User: How does a nanobody grip a site made mostly of β-strands, where tyrosines and a tryptophan lie beside a glutamate and an arginine? The target is a sporulation protein from Eubacteriales.

Target sequence: MKDKLIDHVSDAAEMPKDVALKAPILTLTGRTELTIENYRGIQEYSELLIRVQTGSGEVRIKGKNLWIEYYTNLEMLIRGRIIAVEFKN

Starting nanobody: QLQLVETGGGLVKPGGSLRLSCVVSGFGTIIIRLAWVRQAPGKELEWVSSIDSIDGKTYYEDSVKGRFTISTDNAKNTLYLQMSSLKPEDTAVYYCARLRGPYLTGIEGVSHWGQGTQVTVSS

Modelled complex:
């Protein structure tokens, strides 16, 4: 059923659901850089905690001296001292 | 390539106002931490103001507090400095700057500079 979600908006008769959805892609470089692709929004932003909404739920980035270096329509870059990356519904 | 381009400088009498603009270009990239830095003739670079455009926090050097206002418009990828009650001591080249790292003030964290725009406050 969920694979037919797109049908009412002009998709083919059947597409795999995972192809139609963009999963968040997290790329951690060392302990100082985290790129999140396919994010949906920022719920909280501080030097100790950044909460990012994605299609698969919320991602929490815990650390020290955290900041968002930049974002685009596709990705954001978080820098700082990253201590933990947690996933929540 | 990230580019920072300042406009809005000019000659103004003491007590007057100017608004500086800095367009940040990078194909849809929003830079979060931006600053204004100035250099008066014969003087060292002086950090003026900074902003983090996500939480909206602003920071000002003591001599400009209450007179200058920093702001951003992310839809236009533009940084502003509204300057009021201008004094001859504000005469300087004003640079738009990108801050990287944990720094929110000073020039230590500047990774990218604009070309500068001249502000002259004189009768």
């Amino acid at each position: 059923m969920k694979d037919k979600l797109i049908d009412h908006v002009s998709d083919a008769a059947e597409m795999p659901k995972d192809v139609a959805l963009k999963a968040p892609i997290l790329t951690l470089t060392g302990r100082t850089e985290l790129t999140i692709e396919n994010y949906r929004g920022i719920q909280e932003y501080s030097e100790l905690l950044i909460r990012v909404q994605t299609g698969s739920g919320e991602v929490r980035i815990k650390g020290k001296n955290l900041w968002i270096e930049y974002y685009t329509n596709l990705e954001m870059l978080i820098r700082g001292r990253i201590i933990a990356v947690e996933f929540k519904n | 390539q990230l580019q920072l381009v300042e406009t809005g400088g000019g000659l103004v009498k003491p007590g007057g106002s100017l608004r500086l603009s800095c367009v940040v270009s990078g194909f849809g990239t929003i830079i979060i931490r931006l600053a204004w830095v100035r250099q008066a003739p014969g003087k060292e670079l002086e950090w003026v103001s900074s902003i983090d455009s996500i939480d909206g926090k602003t920071y000002y050097e003591d001599s400009v507090k209450g007179r200058f206002t920093i702001s951003t418009d992310n839809a236009k990828n533009t940084l502003y400095l509204q300057m009021s009650s201008l004094k001859p001591e504000d005469t300087a080249v004003y640079y738009c700057a990108r801050l990287r790292g944990p720094y929110l003030t000073g020039i230590e964290g500047v990774s990218h500079w604009g070309q500068g725009t001249q502000v002259t406050v004189s009768s």

Advisor: It has to cover aromatic rings and satisfy backbone hydrogen bonds while accommodating opposite charges. All structures and outcomes here are computed rather than measured, so real binding may differ. Residues are numbered sequentially along each chain, without an antibody numbering scheme.

User: What does Arg33→Gly in CDR1 do?

Advisor: It is predicted to impair binding severely. Arg33 rests against the target's Trp67, and with glycine the complex has no reliable placement. Losing that cover and loosening the backbone may both contribute.

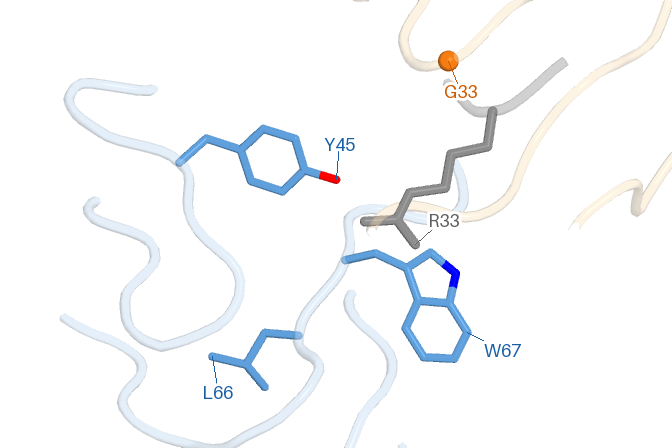
Arg33→Gly near target Tyr45, Leu66 and Trp67, with the old side chain gray, the new residue orange and the target blue. Throughout, dashed lines are the polar contacts of just the one model drawn; the text follows the consensus of the predictions, so the two can differ.

User: And Asp55→Met in CDR2?

Advisor: The variant underperforms in silico. Asp55 lies against the target's Tyr45, while methionine's contacts are uncertain. A long, nonpolar side chain may suit this spot less than a short, polar one.

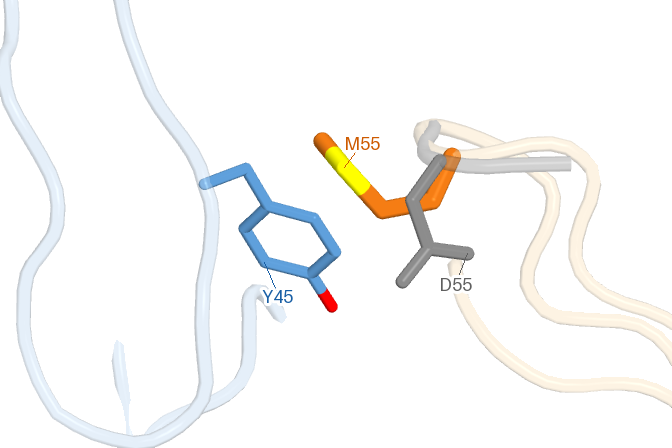
Asp55→Met beside target Tyr45, overlaid on the starting pose.

User: What about Gly28→Leu in CDR1 with Asp55→Glu?

Advisor: The modelled interaction gets weaker. Originally Gly28 grazes the target's Tyr71 and Thr72, and Asp55 meets its Tyr45. The variant has no dependable pose, and this pair alone cannot show which mutation is responsible.

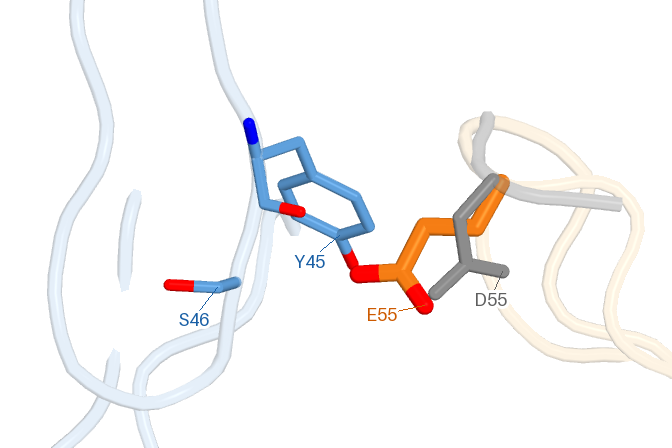
Asp55→Glu near target Tyr45 and Ser46, overlaid on the starting pose.

User: How does Ile32→Phe in CDR1 fare?

Advisor: It is inferior by the score. Ile32 sits against the target's Ile68 and Tyr71. The new arrangement is unresolved, but an aromatic ring may be too bulky for that space.

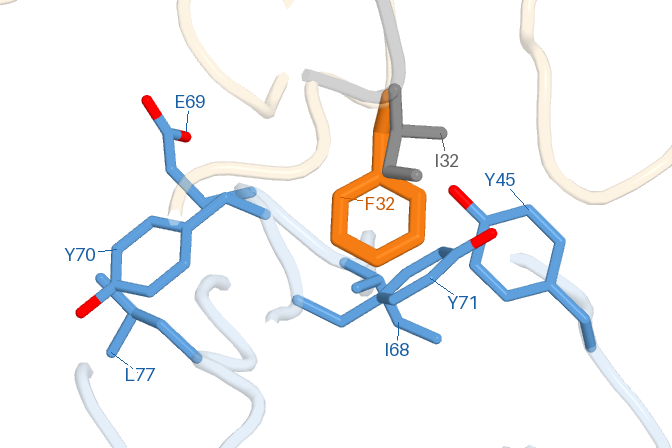
Ile32→Phe near target Ile68 and Tyr71, overlaid on the starting pose.

User: And Gly28→Leu alone?

Advisor: This variant is predicted to bind more weakly, so leucine is unfavorable even without Glu55. Glycine's faint contact with the target's Tyr71 and Thr72 gives way to an uncertain pose. The loop may need glycine's small size or flexibility.

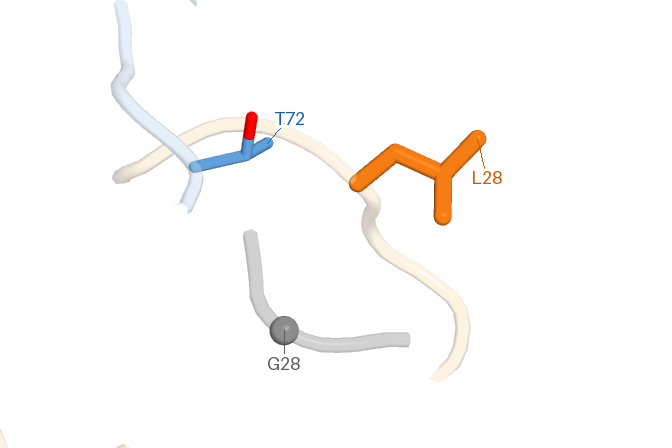
Gly28→Leu beside target Thr72, overlaid on the starting pose.

User: What happens with Ile30→Leu in CDR1?

Advisor: It underperforms in silico. Ile30 presses on the target's Tyr71 and shares a backbone-to-backbone hydrogen bond with it, whereas leucine cannot be placed reliably. Isoleucine's β-branching favors extended backbones, which may support that bond.

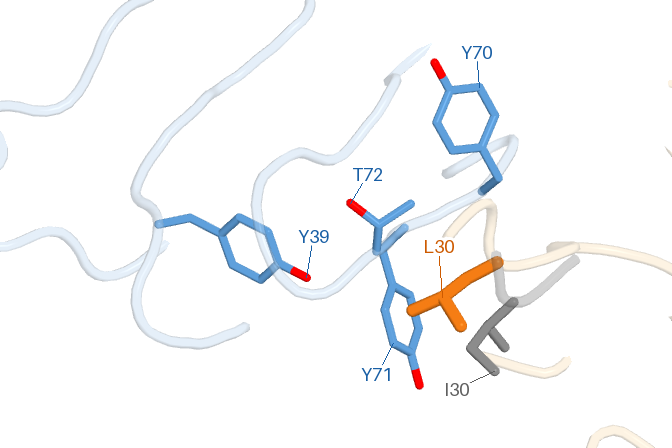
Ile30→Leu near target Tyr70, Tyr71 and Thr72, overlaid on the starting pose.

User: How about Arg98→Ser with Gly101→Glu in CDR3?

Advisor: The modelled interaction gets much weaker, with no trustworthy pose. Arg98 forms a salt bridge with the target's Glu69, and Gly101 brushes its Trp67 and Glu69. The pair removes a positive charge and adds a negative one near that glutamate, and either could hurt.

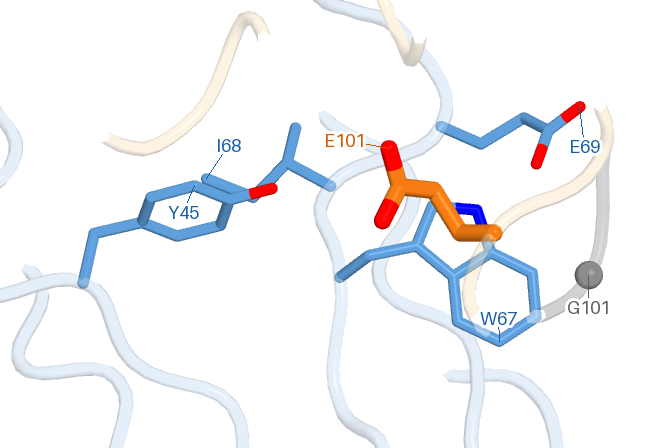
Gly101→Glu near target Trp67 and Glu69, overlaid on the starting pose.

User: What does Ile31→Asn in CDR1 do?

Advisor: It is far inferior by the score. Ile31 only skims the target's Glu69 and Tyr70, and asparagine's placement is unclear, so the contacts do not explain so large a loss. Hydrophobic bulk may help organize the loop.

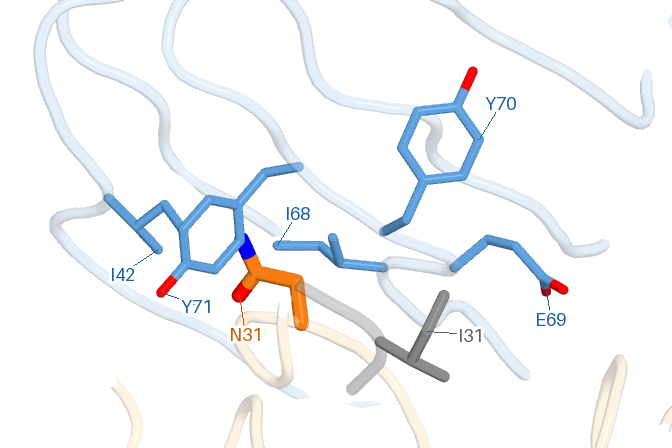
Ile31→Asn near target Glu69 and Tyr70, overlaid on the starting pose.

User: And Gly101→Val?

Advisor: It is predicted to impair binding greatly. Glycine lies just within reach of the target's Trp67 and Glu69, while valine leaves the docking uncertain. A side chain here may crowd the target strand or strain CDR3.

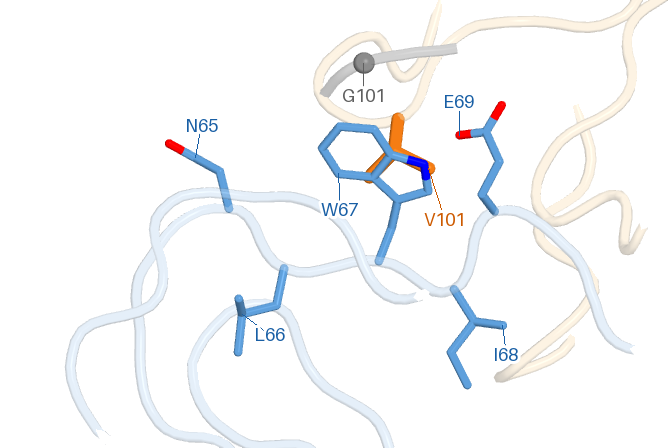
Gly101→Val near target Trp67, Ile68 and Glu69, overlaid on the starting pose.

User: What about Ile31→Phe with Asp55→Ser?

Advisor: This variant outperforms the start in silico and becomes the working design. Phe31 settles against the target's Tyr70, which isoleucine hardly reaches, and Ser55 keeps the contact with its Tyr45. The binder's Thr29 also gains contact with target Thr72, and the Gly101 backbone hydrogen-bonds to target Glu69. Aromatic packing is a plausible cause, but neither mutation is tested alone.

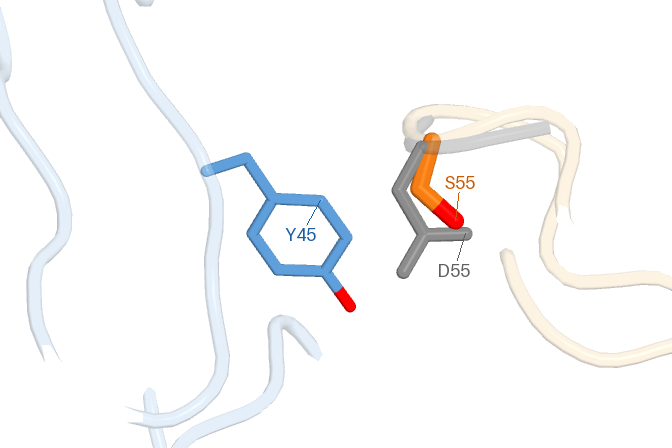
Asp55→Ser beside target Tyr45, with the old binder overlaid on the new pose.

User: From there, how does Pro102→Phe in CDR3 fare?

Advisor: The variant is predicted to bind far more weakly. Pro102 lies against the target's Trp67, and no clear pose emerges with phenylalanine. Proline's compact ring may both fit the indole and hold the loop's shape.

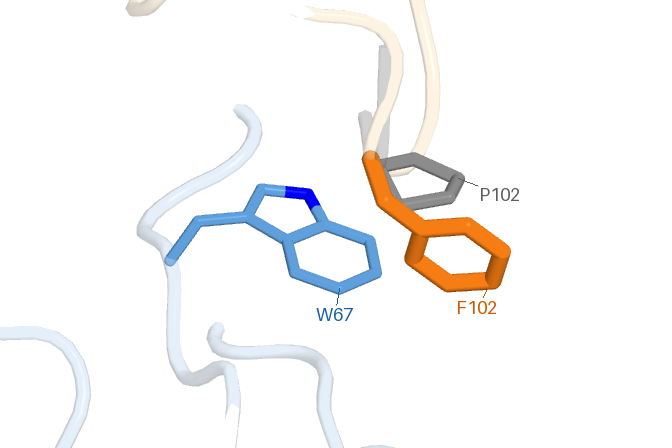
Pro102→Phe beside target Trp67, overlaid on the earlier pose.

User: And Ile32→Pro?

Advisor: The modelled interaction gets much stronger, and Pro32 joins the working design. Isoleucine contacts the target's Ile68 and Tyr71, while proline keeps only Tyr71. The binder's Gly101 loses its hydrogen bond, and its Arg100 now lies near the target's like-charged Arg79. These contacts do not explain the gain; proline may stiffen CDR1 in a favorable shape.

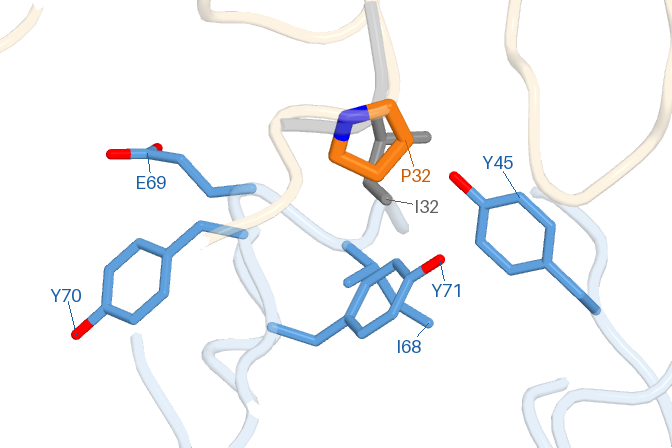
Ile32→Pro near target Ile68, Tyr70 and Tyr71.

User: What does Pro102→Ala do?

Advisor: It underperforms the working design in silico. Alanine still touches the target's Trp67, and the binder's Gly101 regains its backbone hydrogen bond to target Glu69. Proline's shape or rigidity seems to matter more than that bond.

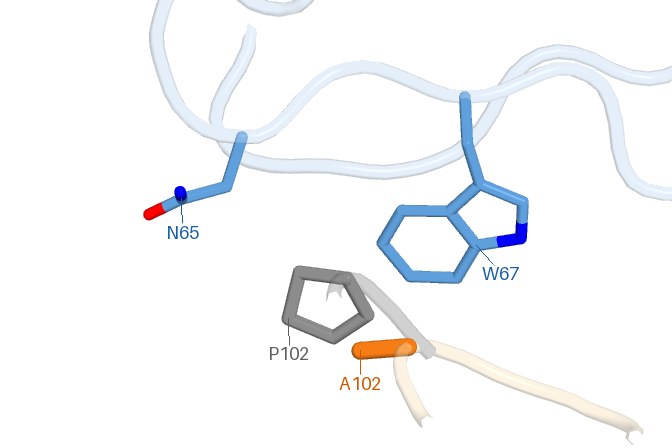
Pro102→Ala beside target Asn65 and Trp67.

User: How about Gly101→Leu with Pro102→Val?

Advisor: The pair is far inferior by the score. Glycine's light touch and proline's fuller contact on the target's Trp67 have no reliably modelled replacements. Blame cannot be divided, though the result agrees with the single mutations at both positions.

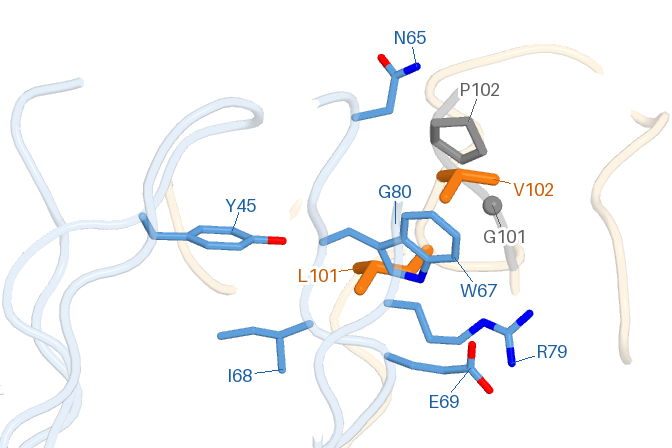
Gly101→Leu and Pro102→Val near target Asn65, Trp67 and Glu69, overlaid on the earlier pose.

User: What happens with Arg100→Ser in CDR3?

Advisor: It is predicted to improve binding and is carried into the working design. Arg100 forms a salt bridge with the target's Glu69 but sits near its Arg79. Serine hydrogen-bonds to Glu69 instead, probably relieving repulsion, while the binder's Arg98 still supplies a salt bridge.

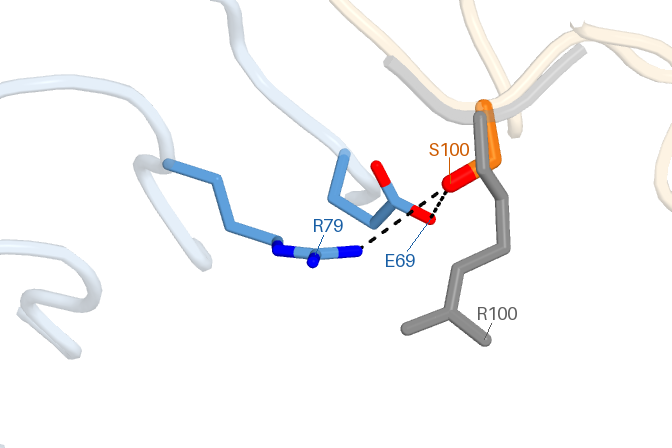
Arg100→Ser beside target Glu69 and Arg79.

User: And Thr29→Ser with Pro32→Asn in CDR1?

Advisor: The variant underperforms by a wide margin in silico. Thr29 contacts the target's Tyr70 and Thr72, but serine retains only Tyr70. Where proline rests on target Tyr71, asparagine merely grazes it, along with Tyr45, Ile68 and Glu69. Looser packing at either position, or lost rigidity, could be responsible.

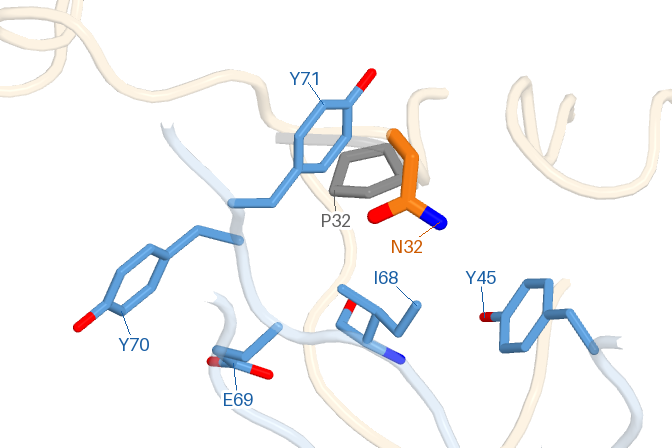
Pro32→Asn near target Tyr45, Ile68, Glu69 and Tyr71.

User: Which design ranks highest overall?

Advisor: The one carrying Ile31→Phe, Ile32→Pro, Asp55→Ser and Arg100→Ser. It is far superior to the start by the score, and its interface is confidently predicted.

Final sequence: QLQLVETGGGLVKPGGSLRLSCVVSGFGTIFPRLAWVRQAPGKELEWVSSIDSISGKTYYEDSVKGRFTISTDNAKNTLYLQMSSLKPEDTAVYYCARLSGPYLTGIEGVSHWGQGTQVTVSS

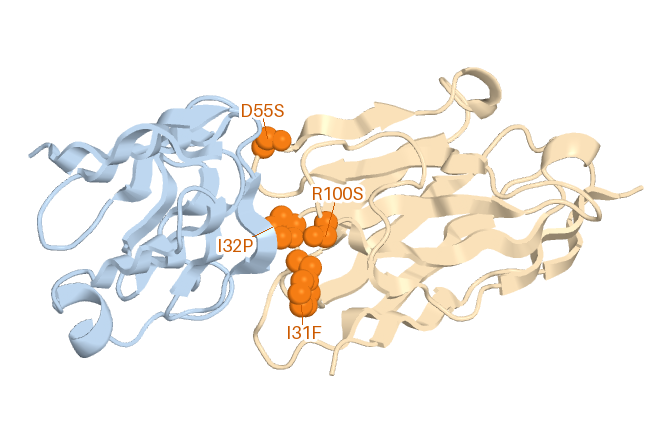
The final complex, with the target pale blue, the binder pale orange and side chains that differ from the start as orange spheres.

User: So what does this target want from a binder?

Advisor: The predictions favor a CDR1 fitted to the target's Tyr70 and Tyr71: threonine at 29, β-branched isoleucine at 30 with its backbone hydrogen bond, a hydrophobic residue at 31 and proline at 32. Framework Asn74 adds a hydrogen bond to that same Tyr71.

In CDR2, the target's Tyr45 is met by hydrogen-bonding Asp52, a short polar residue at 55, and Ile54, which also covers target Leu5, Ile6, Ile68 and Tyr71. Binder positions 52, 54 and 74 are never varied, so their roles rest on modelled contacts alone.

In CDR3, the predictions favor Arg98 and a small, neutral hydrogen-bonding residue at 100 for the target's Glu69, while Pro102 joins CDR1's Arg33 against target Trp67. They disfavor replacing the binder's Gly28 or Gly101 with bulky residues, stripping the side chain from 33, putting asparagine at 31 or phenylalanine at 32, giving up Pro102, and placing positive charge beside the target's Arg79.